Scientist: The target is the Stage 0 sporulation protein A homolog from Bacillota: MAGEQLDVLIVDDQAGVRFLLEIVVKEAGHRVHTAQNGLEAIEFAQSKRPDLIFMDVRMPLIGGLEALGEIKATNSMVQIIIMTAYGSEKTVSEAMKKGAYCCIAKPFDVNEIKELLDKFVYWRSHLAETAAGGY

The starting nanobody, numbered sequentially, is: EVQLLESGGGLVQPGGSLRLSCAASGFDFSNLFMSWVRQAPGKGPEWVSGIDNNGSETYYAASVKGRFTISRDNSKNTLYLQMNSLRAEDTAVYYCARNFPLLDDFLNDPRGQGTLVTVSS

Co-folded model of the target and the binder:
Amino acid sequence: MAGEQLDVLIVDDQAGVRFLLEIVVKEAGHRVHTAQNGLEAIEFAQSKRPDLIFMDVRMPLIGGLEALGEIKATNSMVQIIIMTAYGSEKTVSEAMKKGAYCCIAKPFDVNEIKELLDKFVYWRSHLAETAAGGY
Amino acid sequence: EVQLLESGGGLVQPGGSLRLSCAASGFDFSNLFMSWVRQAPGKGPEWVSGIDNNGSETYYAASVKGRFTISRDNSKNTLYLQMNSLRAEDTAVYYCARNFPLLDDFLNDPRGQGTLVTVSS
């Protein structure tokens, strides 16, 4: 259980945000992957099936809310956390309607990220224990 | 707005059966993994079962595997839990939840009032 690793995708067009989150996730002991826009996120999620995605709302080409909907439609097991600097009620409402696990504010709290990672490790381990069908 | 309404609970003797329902609205139900969570009196929440968006994969806590069956009807935006061979330790308020609710965050997510299941001889 202590050695359980997540595959975490970080999606943000700002290199500084990607780099900081990458450090936080790696220091927590997880595999990290990055994407710069919603199209790259969709393509990665389809081919690699990550456990958890941190995804920004405003990105060029395909934004985070459109990518969220497409990814959840093809893989409901992946959990998606929307990151936003502008947590308008409309943006949060649309994210939740499309199935985001939650929204978090930018700039993010490193401890909040670590707590989320630990909780998903717990659930990943619990689901792996139950995934054999049990019948 | 996101709404979840649980129903189907009641008083039953050990060995009995109940079928719970959860009516969902205000979100894209057919795209989401859905879960059942229960909370026994004086205890923290416990994840019980989960099901993927199209129902092809189901998951169960060890304490209920073989006795409970999760299912969904996406045309009715409804989640179900068939509970058989009920035991006293199954006594709890049962809630449906979107995604994989993190247990200590469960109380802060949108949720219904739950449905009480009491198993008593």

All structures and binding effects here are computed, not measured.

In CDR1, Phe33 touches target Ser76 and Met77; in CDR3, Leu102 touches target Tyr101, Lys119 and Trp123. Where does F33H+L102S stand against our reference, the starting design?

Colleague: Behind it in predicted binding. The nanobody sits differently, its His33 finds no steady partner, and its Ser102 only grazes the target. Losing hydrophobic surface at either site could be responsible.

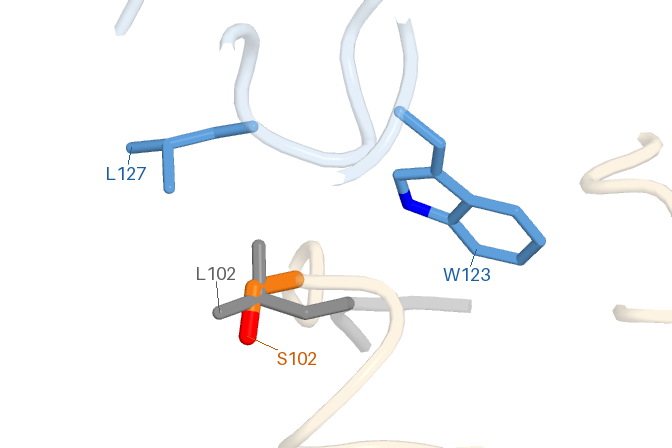
L102S near target Trp123 and Leu127, with the old binder overlaid on the new pose (old side chain gray, new orange, target blue). Throughout, dashed lines are the polar contacts of just the one model drawn; the text counts only contacts that most of the models share.

Scientist: Asn53 in CDR2 hydrogen-bonds to target Ala73 and Ser76, and binder Leu102's backbone to target Tyr101. What happens with N53Q+L102I?

Colleague: Predicted binding is roughly unchanged, so the reference stays. The glutamine bonds to target Thr74 and Ser76, while the isoleucine loses the backbone bond but still meets target Tyr101 and Lys119. Similar chemistry apparently suffices.

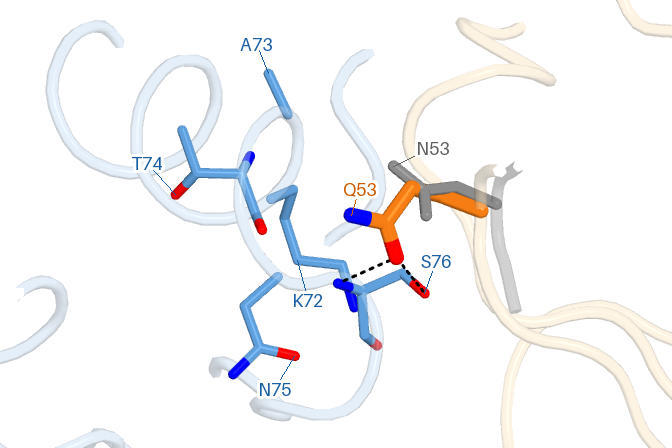
N53Q beside target residues Lys72 to Ser76.

Scientist: Asp28 in CDR1 forms a salt bridge with target Lys97; Asn99 in CDR3 hydrogen-bonds to target Lys72 and Gly99. Summarise the consequence of D28S+N99T.

Colleague: Greatly reduced binding is predicted, with no reliable placement of the nanobody. Serine lacks the charge and threonine may lack the reach for those interactions, but their effects can't be separated.

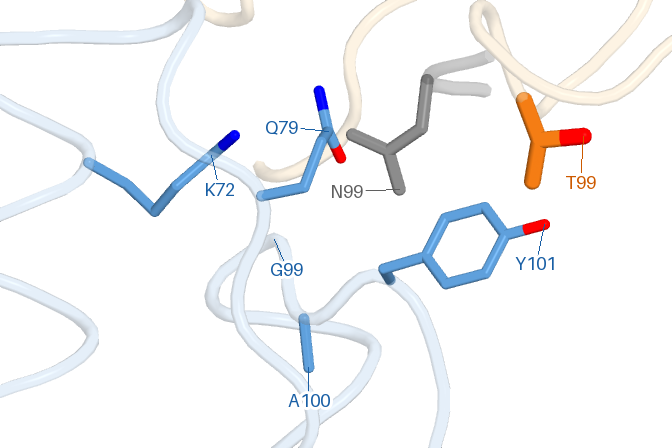
N99T with target Lys72, Gln79 and Gly99.

Scientist: Binder Asn53 holds target Ala73 and Ser76, while Glu57, also in CDR2, has no steady contact. Where does N53Q+E57S stand?

Colleague: Level with the reference in the predictions, and not adopted. The glutamine keeps those hydrogen bonds and adds target Thr74; the serine remains free. Either amide seems to suit this stretch of exposed backbone.

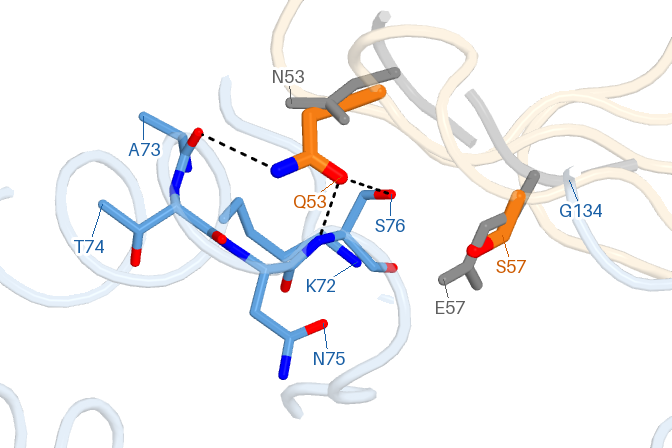
N53Q+E57S with target Ala73, Thr74, Ser76 and Gly134.

Scientist: Tyr59 in CDR2 rests on target Met77, Leu127 and Ala131, and binder Asn99 bonds to target Lys72 and Gly99. What if we go with Y59M+N99I?

Colleague: Predicted binding gets much weaker, and no trustworthy complex emerges. Isoleucine's side chain cannot hydrogen-bond and methionine has no flat ring; either loss could matter.

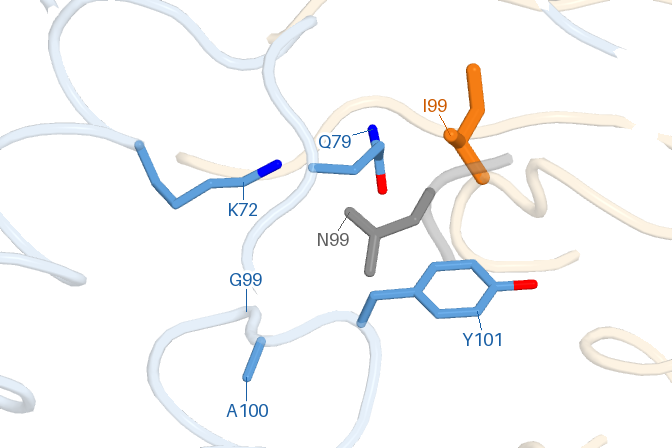
N99I, overlaid on the earlier pose, near target Lys72, Gln79 and Gly99.

Scientist: Phe100 in CDR3 lies against target Met77, Gln79 and Leu127. Summarise the effect of F100S.

Colleague: Sharply reduced predicted binding, without a dependable pose. This single mutation suggests that the ring is an anchor, covering a largely hydrophobic patch that small, polar serine cannot.

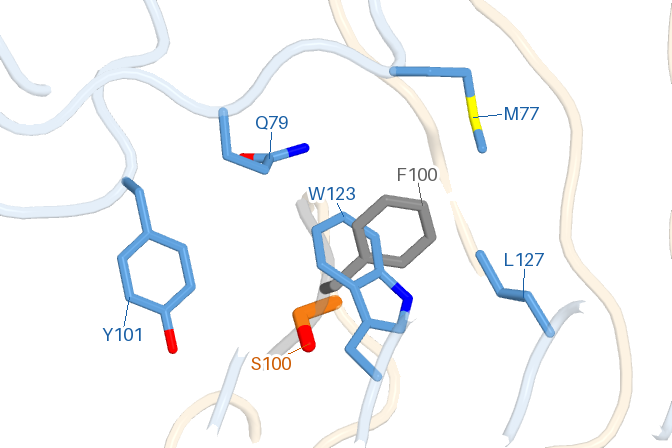
F100S among target Met77, Gln79, Trp123 and Leu127.

Scientist: Binder Asp28 pairs with target Lys97, and binder Leu102 meets target Tyr101, Lys119 and Trp123. Where does D28I+L102F stand?

Colleague: Ahead in predicted binding, so it becomes the reference. The isoleucine gives up the salt bridge, keeps a backbone hydrogen bond to target Lys97 and leans on Lys98. The phenylalanine reaches target Phe120, and binder Asn31 gains a bond to target Lys98's backbone. Added nonpolar packing at either site probably helps.

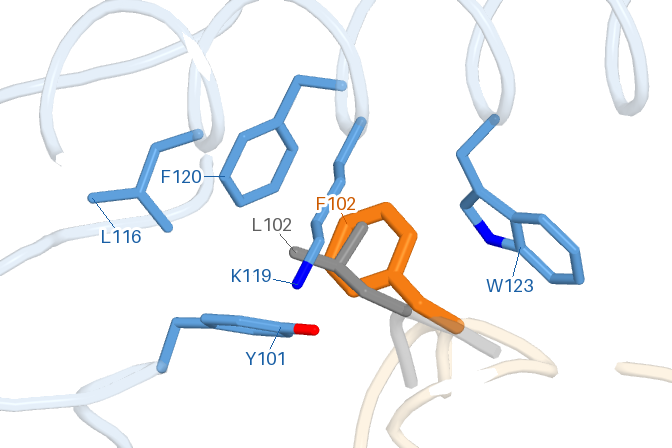
L102F among target Tyr101, Lys119, Phe120 and Trp123.

Scientist: Leu107 and Asn108 in CDR3 have no lasting target contact. What happens with L107W+N108R?

Colleague: Predicted binding improves, and both join the reference. Neither new residue steadily touches the target, but binder Pro101 now engages target Trp123, and binder Tyr59 reaches target Thr130. The benefit may be indirect, through the loop's shape.

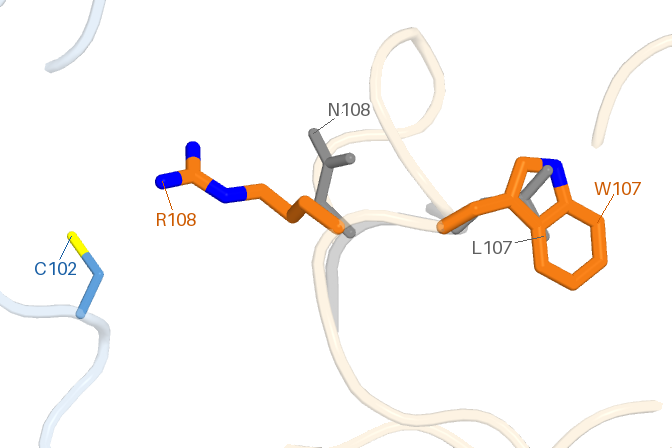
L107W+N108R with target Cys102.

Scientist: Binder Asn53 bonds to target Ala73 and Ser76; binder Phe102 sits among target Tyr101, Lys119, Phe120 and Trp123. Sum up N53H+F102L.

Colleague: Reduced binding, as modelled. The histidine preserves the hydrogen bonds, whereas the leucine loses target Tyr101 and Phe120. That points toward lost aromatic packing, though this pair doesn't isolate it.

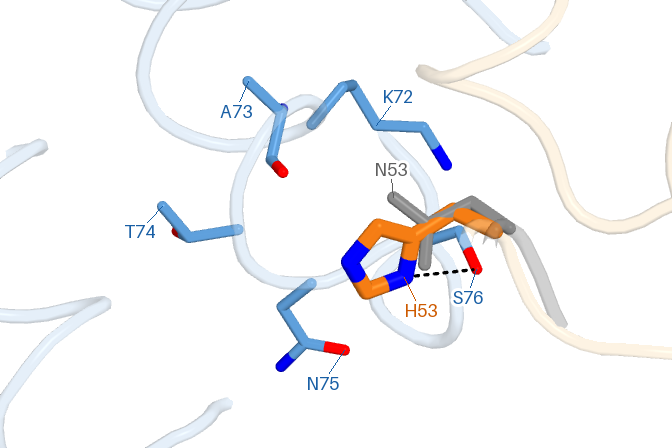
N53H beside target Ala73, Thr74 and Ser76.

Scientist: Binder Phe33 touches target Ser76 and Met77, and Asp104 in CDR3 forms a salt bridge with target Lys119. How does F33Y+D104A compare with the reference?

Colleague: Far behind in predicted binding, with the nanobody's position uncertain. The added hydroxyl may fit poorly, or the missing charge pair may be costly, or both.

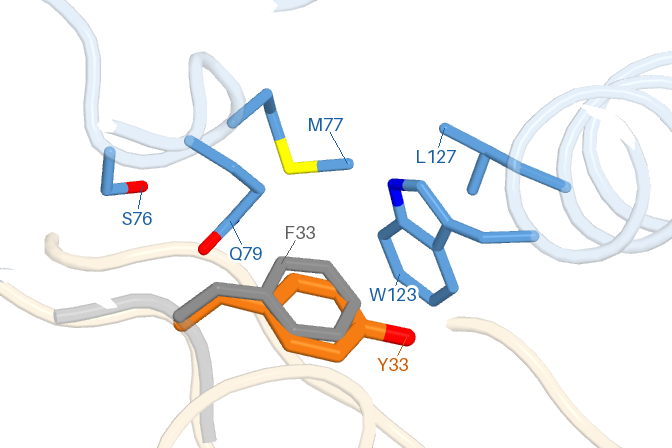
F33Y with target Ser76, Met77 and Gln79.

Scientist: Binder Ile28 contacts target Lys97 and Lys98, while Leu103 in CDR3 has no regular partner. What happens with I28N+L103K?

Colleague: Binding is expected to get much weaker. The asparagine keeps the backbone bond to target Lys97, but both it and binder Asn31 let go of target Lys98. That may contribute, as might the new charge in CDR3.

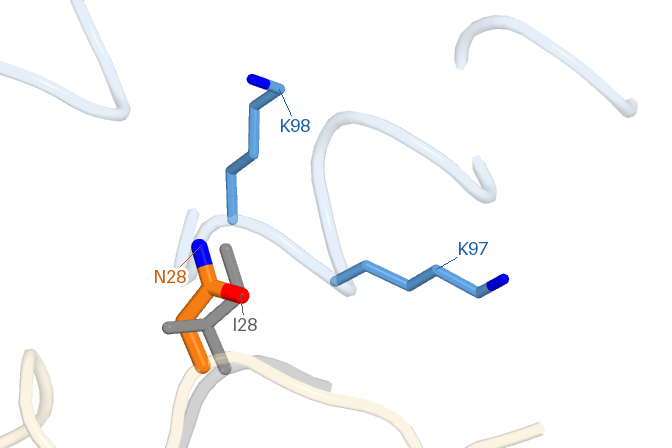
I28N beside target Lys97 and Lys98.

Scientist: Binder Phe102 touches target Tyr101, Lys119, Phe120 and Trp123. Summarise the consequence of F102L alone.

Colleague: Reduced predicted binding. Leucine retains only target Tyr101 and Lys119. This isolates a preference for phenylalanine, probably because its larger ring fits the target's aromatic cluster better.

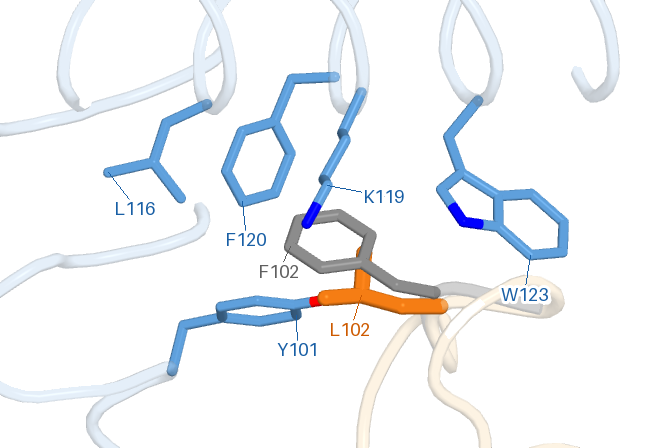
F102L among target Tyr101, Lys119, Phe120 and Trp123.

Scientist: Binder Phe100 covers target Met77, Gln79, Trp123 and Leu127, with binder Phe102 in that cluster. Where does F100L+F102I stand?

Colleague: Behind the reference, by prediction. The leucine still meets target Trp123 and Leu127 but loses Met77, and the isoleucine loses target Trp123. Aliphatic side chains seem to be only partial substitutes for these rings.

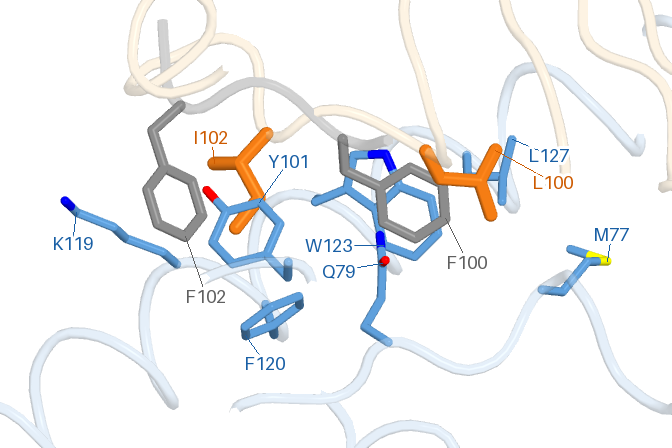
F100L+F102I with target Met77, Tyr101, Trp123 and Leu127.

Scientist: Phe27 in CDR1 rests against target Lys97. What happens if we go with F27V?

Colleague: Predicted binding improves, making this mutant the reference. Valine touches the same lysine. Binder Asn99 gains a hydrogen bond to target Gly99, while binder Arg98 loses one to target Met96. The ring appears dispensable, but the contacts don't clearly explain the gain.

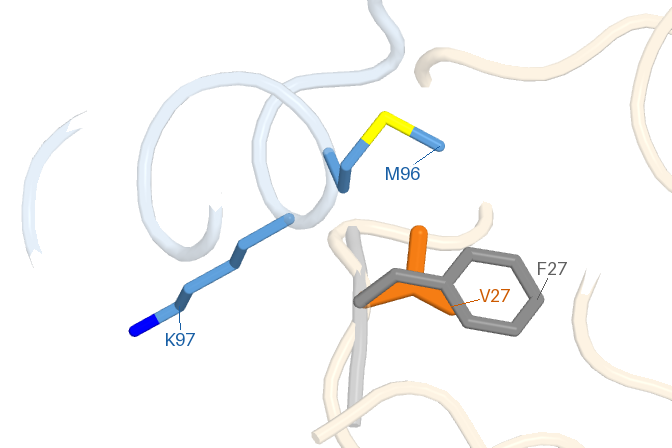
F27V beside target Met96 and Lys97.

Scientist: Binder Tyr59 spans target Met77, Leu127, Thr130 and Ala131. Summarise the effect of Y59L.

Colleague: Reduced binding is expected. Leucine loses target Met77 and only brushes the others, so it is probably too short to bridge the target's loop and helix.

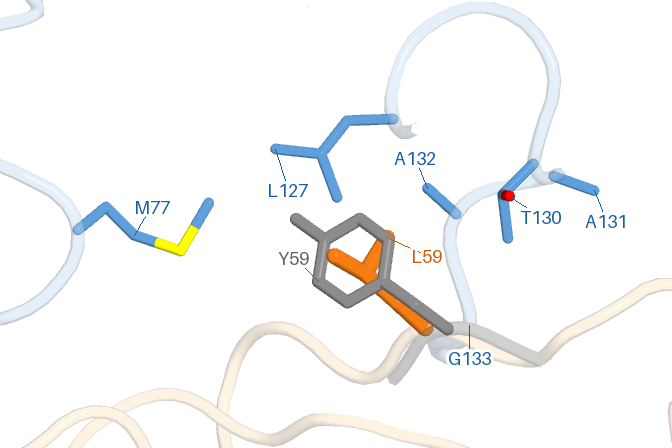
Y59L near target Met77, Leu127, Thr130 and Ala131.

Scientist: With that same tyrosine bridging loop and helix, where does Y59A stand?

Colleague: Far behind in predicted binding, with no convincing pose. Alanine removes still more of the side chain than leucine does, supporting a need for bulk and reach.

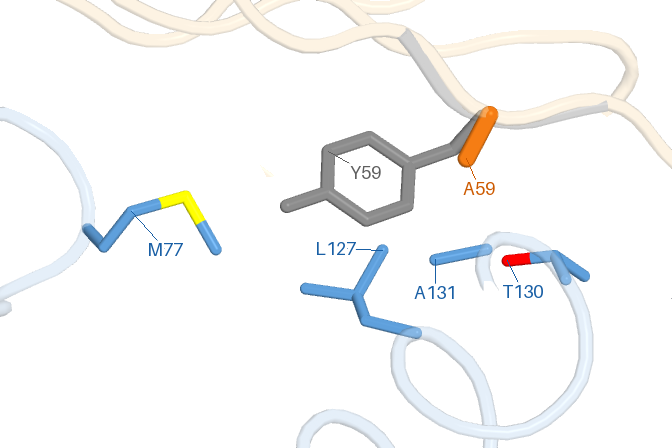
Y59A, overlaid on the earlier pose, near target Met77, Leu127, Thr130 and Ala131.

Scientist: Binder Asn53 bonds to target Ala73 and Ser76. Arg98 in CDR3 touches target Met96 and bonds to the target backbone at Ala100 and Tyr101. What happens with N53T+R98T?

Colleague: Modelled binding gets much weaker. Binder Thr53 merely touches target Ser76, and binder Thr98 has no steady contact. Threonine seems too short for either set of hydrogen bonds, though each mutation's share is unknown.

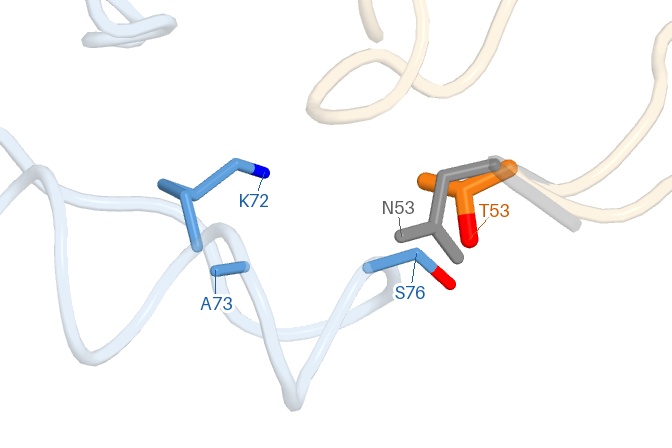
N53T with target Lys72, Ala73 and Ser76.

Scientist: Binder Phe100 now contacts target Gln79, Tyr101, Phe120, Trp123 and Leu127, and binder Phe102 meets target Tyr101 and Lys119. Sum up F100P+F102L.

Colleague: Greatly reduced predicted binding. Proline keeps only target Gln79 and Trp123, losing the backbone bond to Tyr101; its missing aromatic ring and amide hydrogen are plausible causes. The leucine adds target Phe120 and Trp123, yet F102L alone is unfavorable in the earlier reference, so it may contribute too.

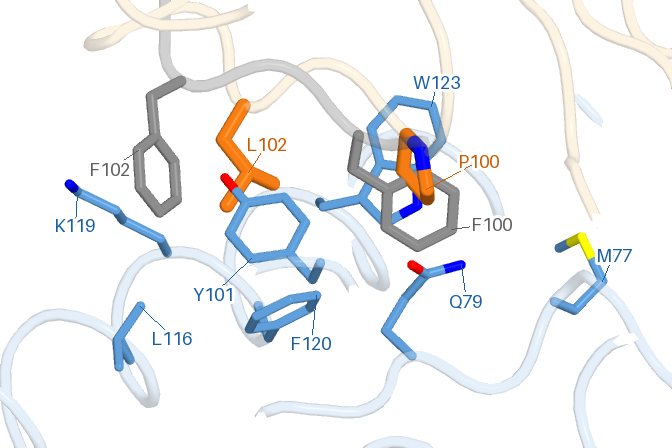
F100P+F102L with target Gln79, Tyr101, Phe120 and Trp123.

Scientist: Which design is best overall?

Colleague: The one carrying F27V+D28I+L102F+L107W+N108R, predicted to bind far better than the start, with a confidently modelled interface: EVQLLESGGGLVQPGGSLRLSCAASGVIFSNLFMSWVRQAPGKGPEWVSGIDNNGSETYYAASVKGRFTISRDNSKNTLYLQMNSLRAEDTAVYYCARNFPFLDDFWRDPRGQGTLVTVSS

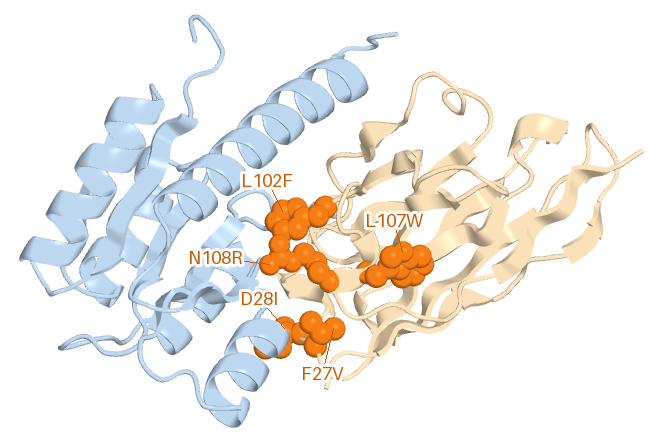
The final complex, with the target pale blue, the binder pale orange and the mutated side chains as orange spheres.

Scientist: What does this target want from a binder?

Colleague: The predictions favor aromatic side chains against the target helix bearing Phe120, Trp123 and Leu127 and its neighboring loops: binder Phe100, Phe102 and Tyr59. Around them, they favor hydrogen bonds to the target backbone, from asparagine or glutamine at binder position 53 and probably from binder Arg98 and Asn99. Valine is preferred to phenylalanine at binder position 27.

On the evidence of paired mutations only, they also favor binder Ile28 beside target Lys98, binder Phe33 on target Met77, binder Asp104 opposite target Lys119, and Trp107 with Arg108 in CDR3. They argue against replacing the three main rings with aliphatic residues, and most strongly against serine at binder position 100 or alanine at 59. Every mutant that replaces binder Arg98 or Asn99 is also predicted to bind far more weakly, so those are best left in place.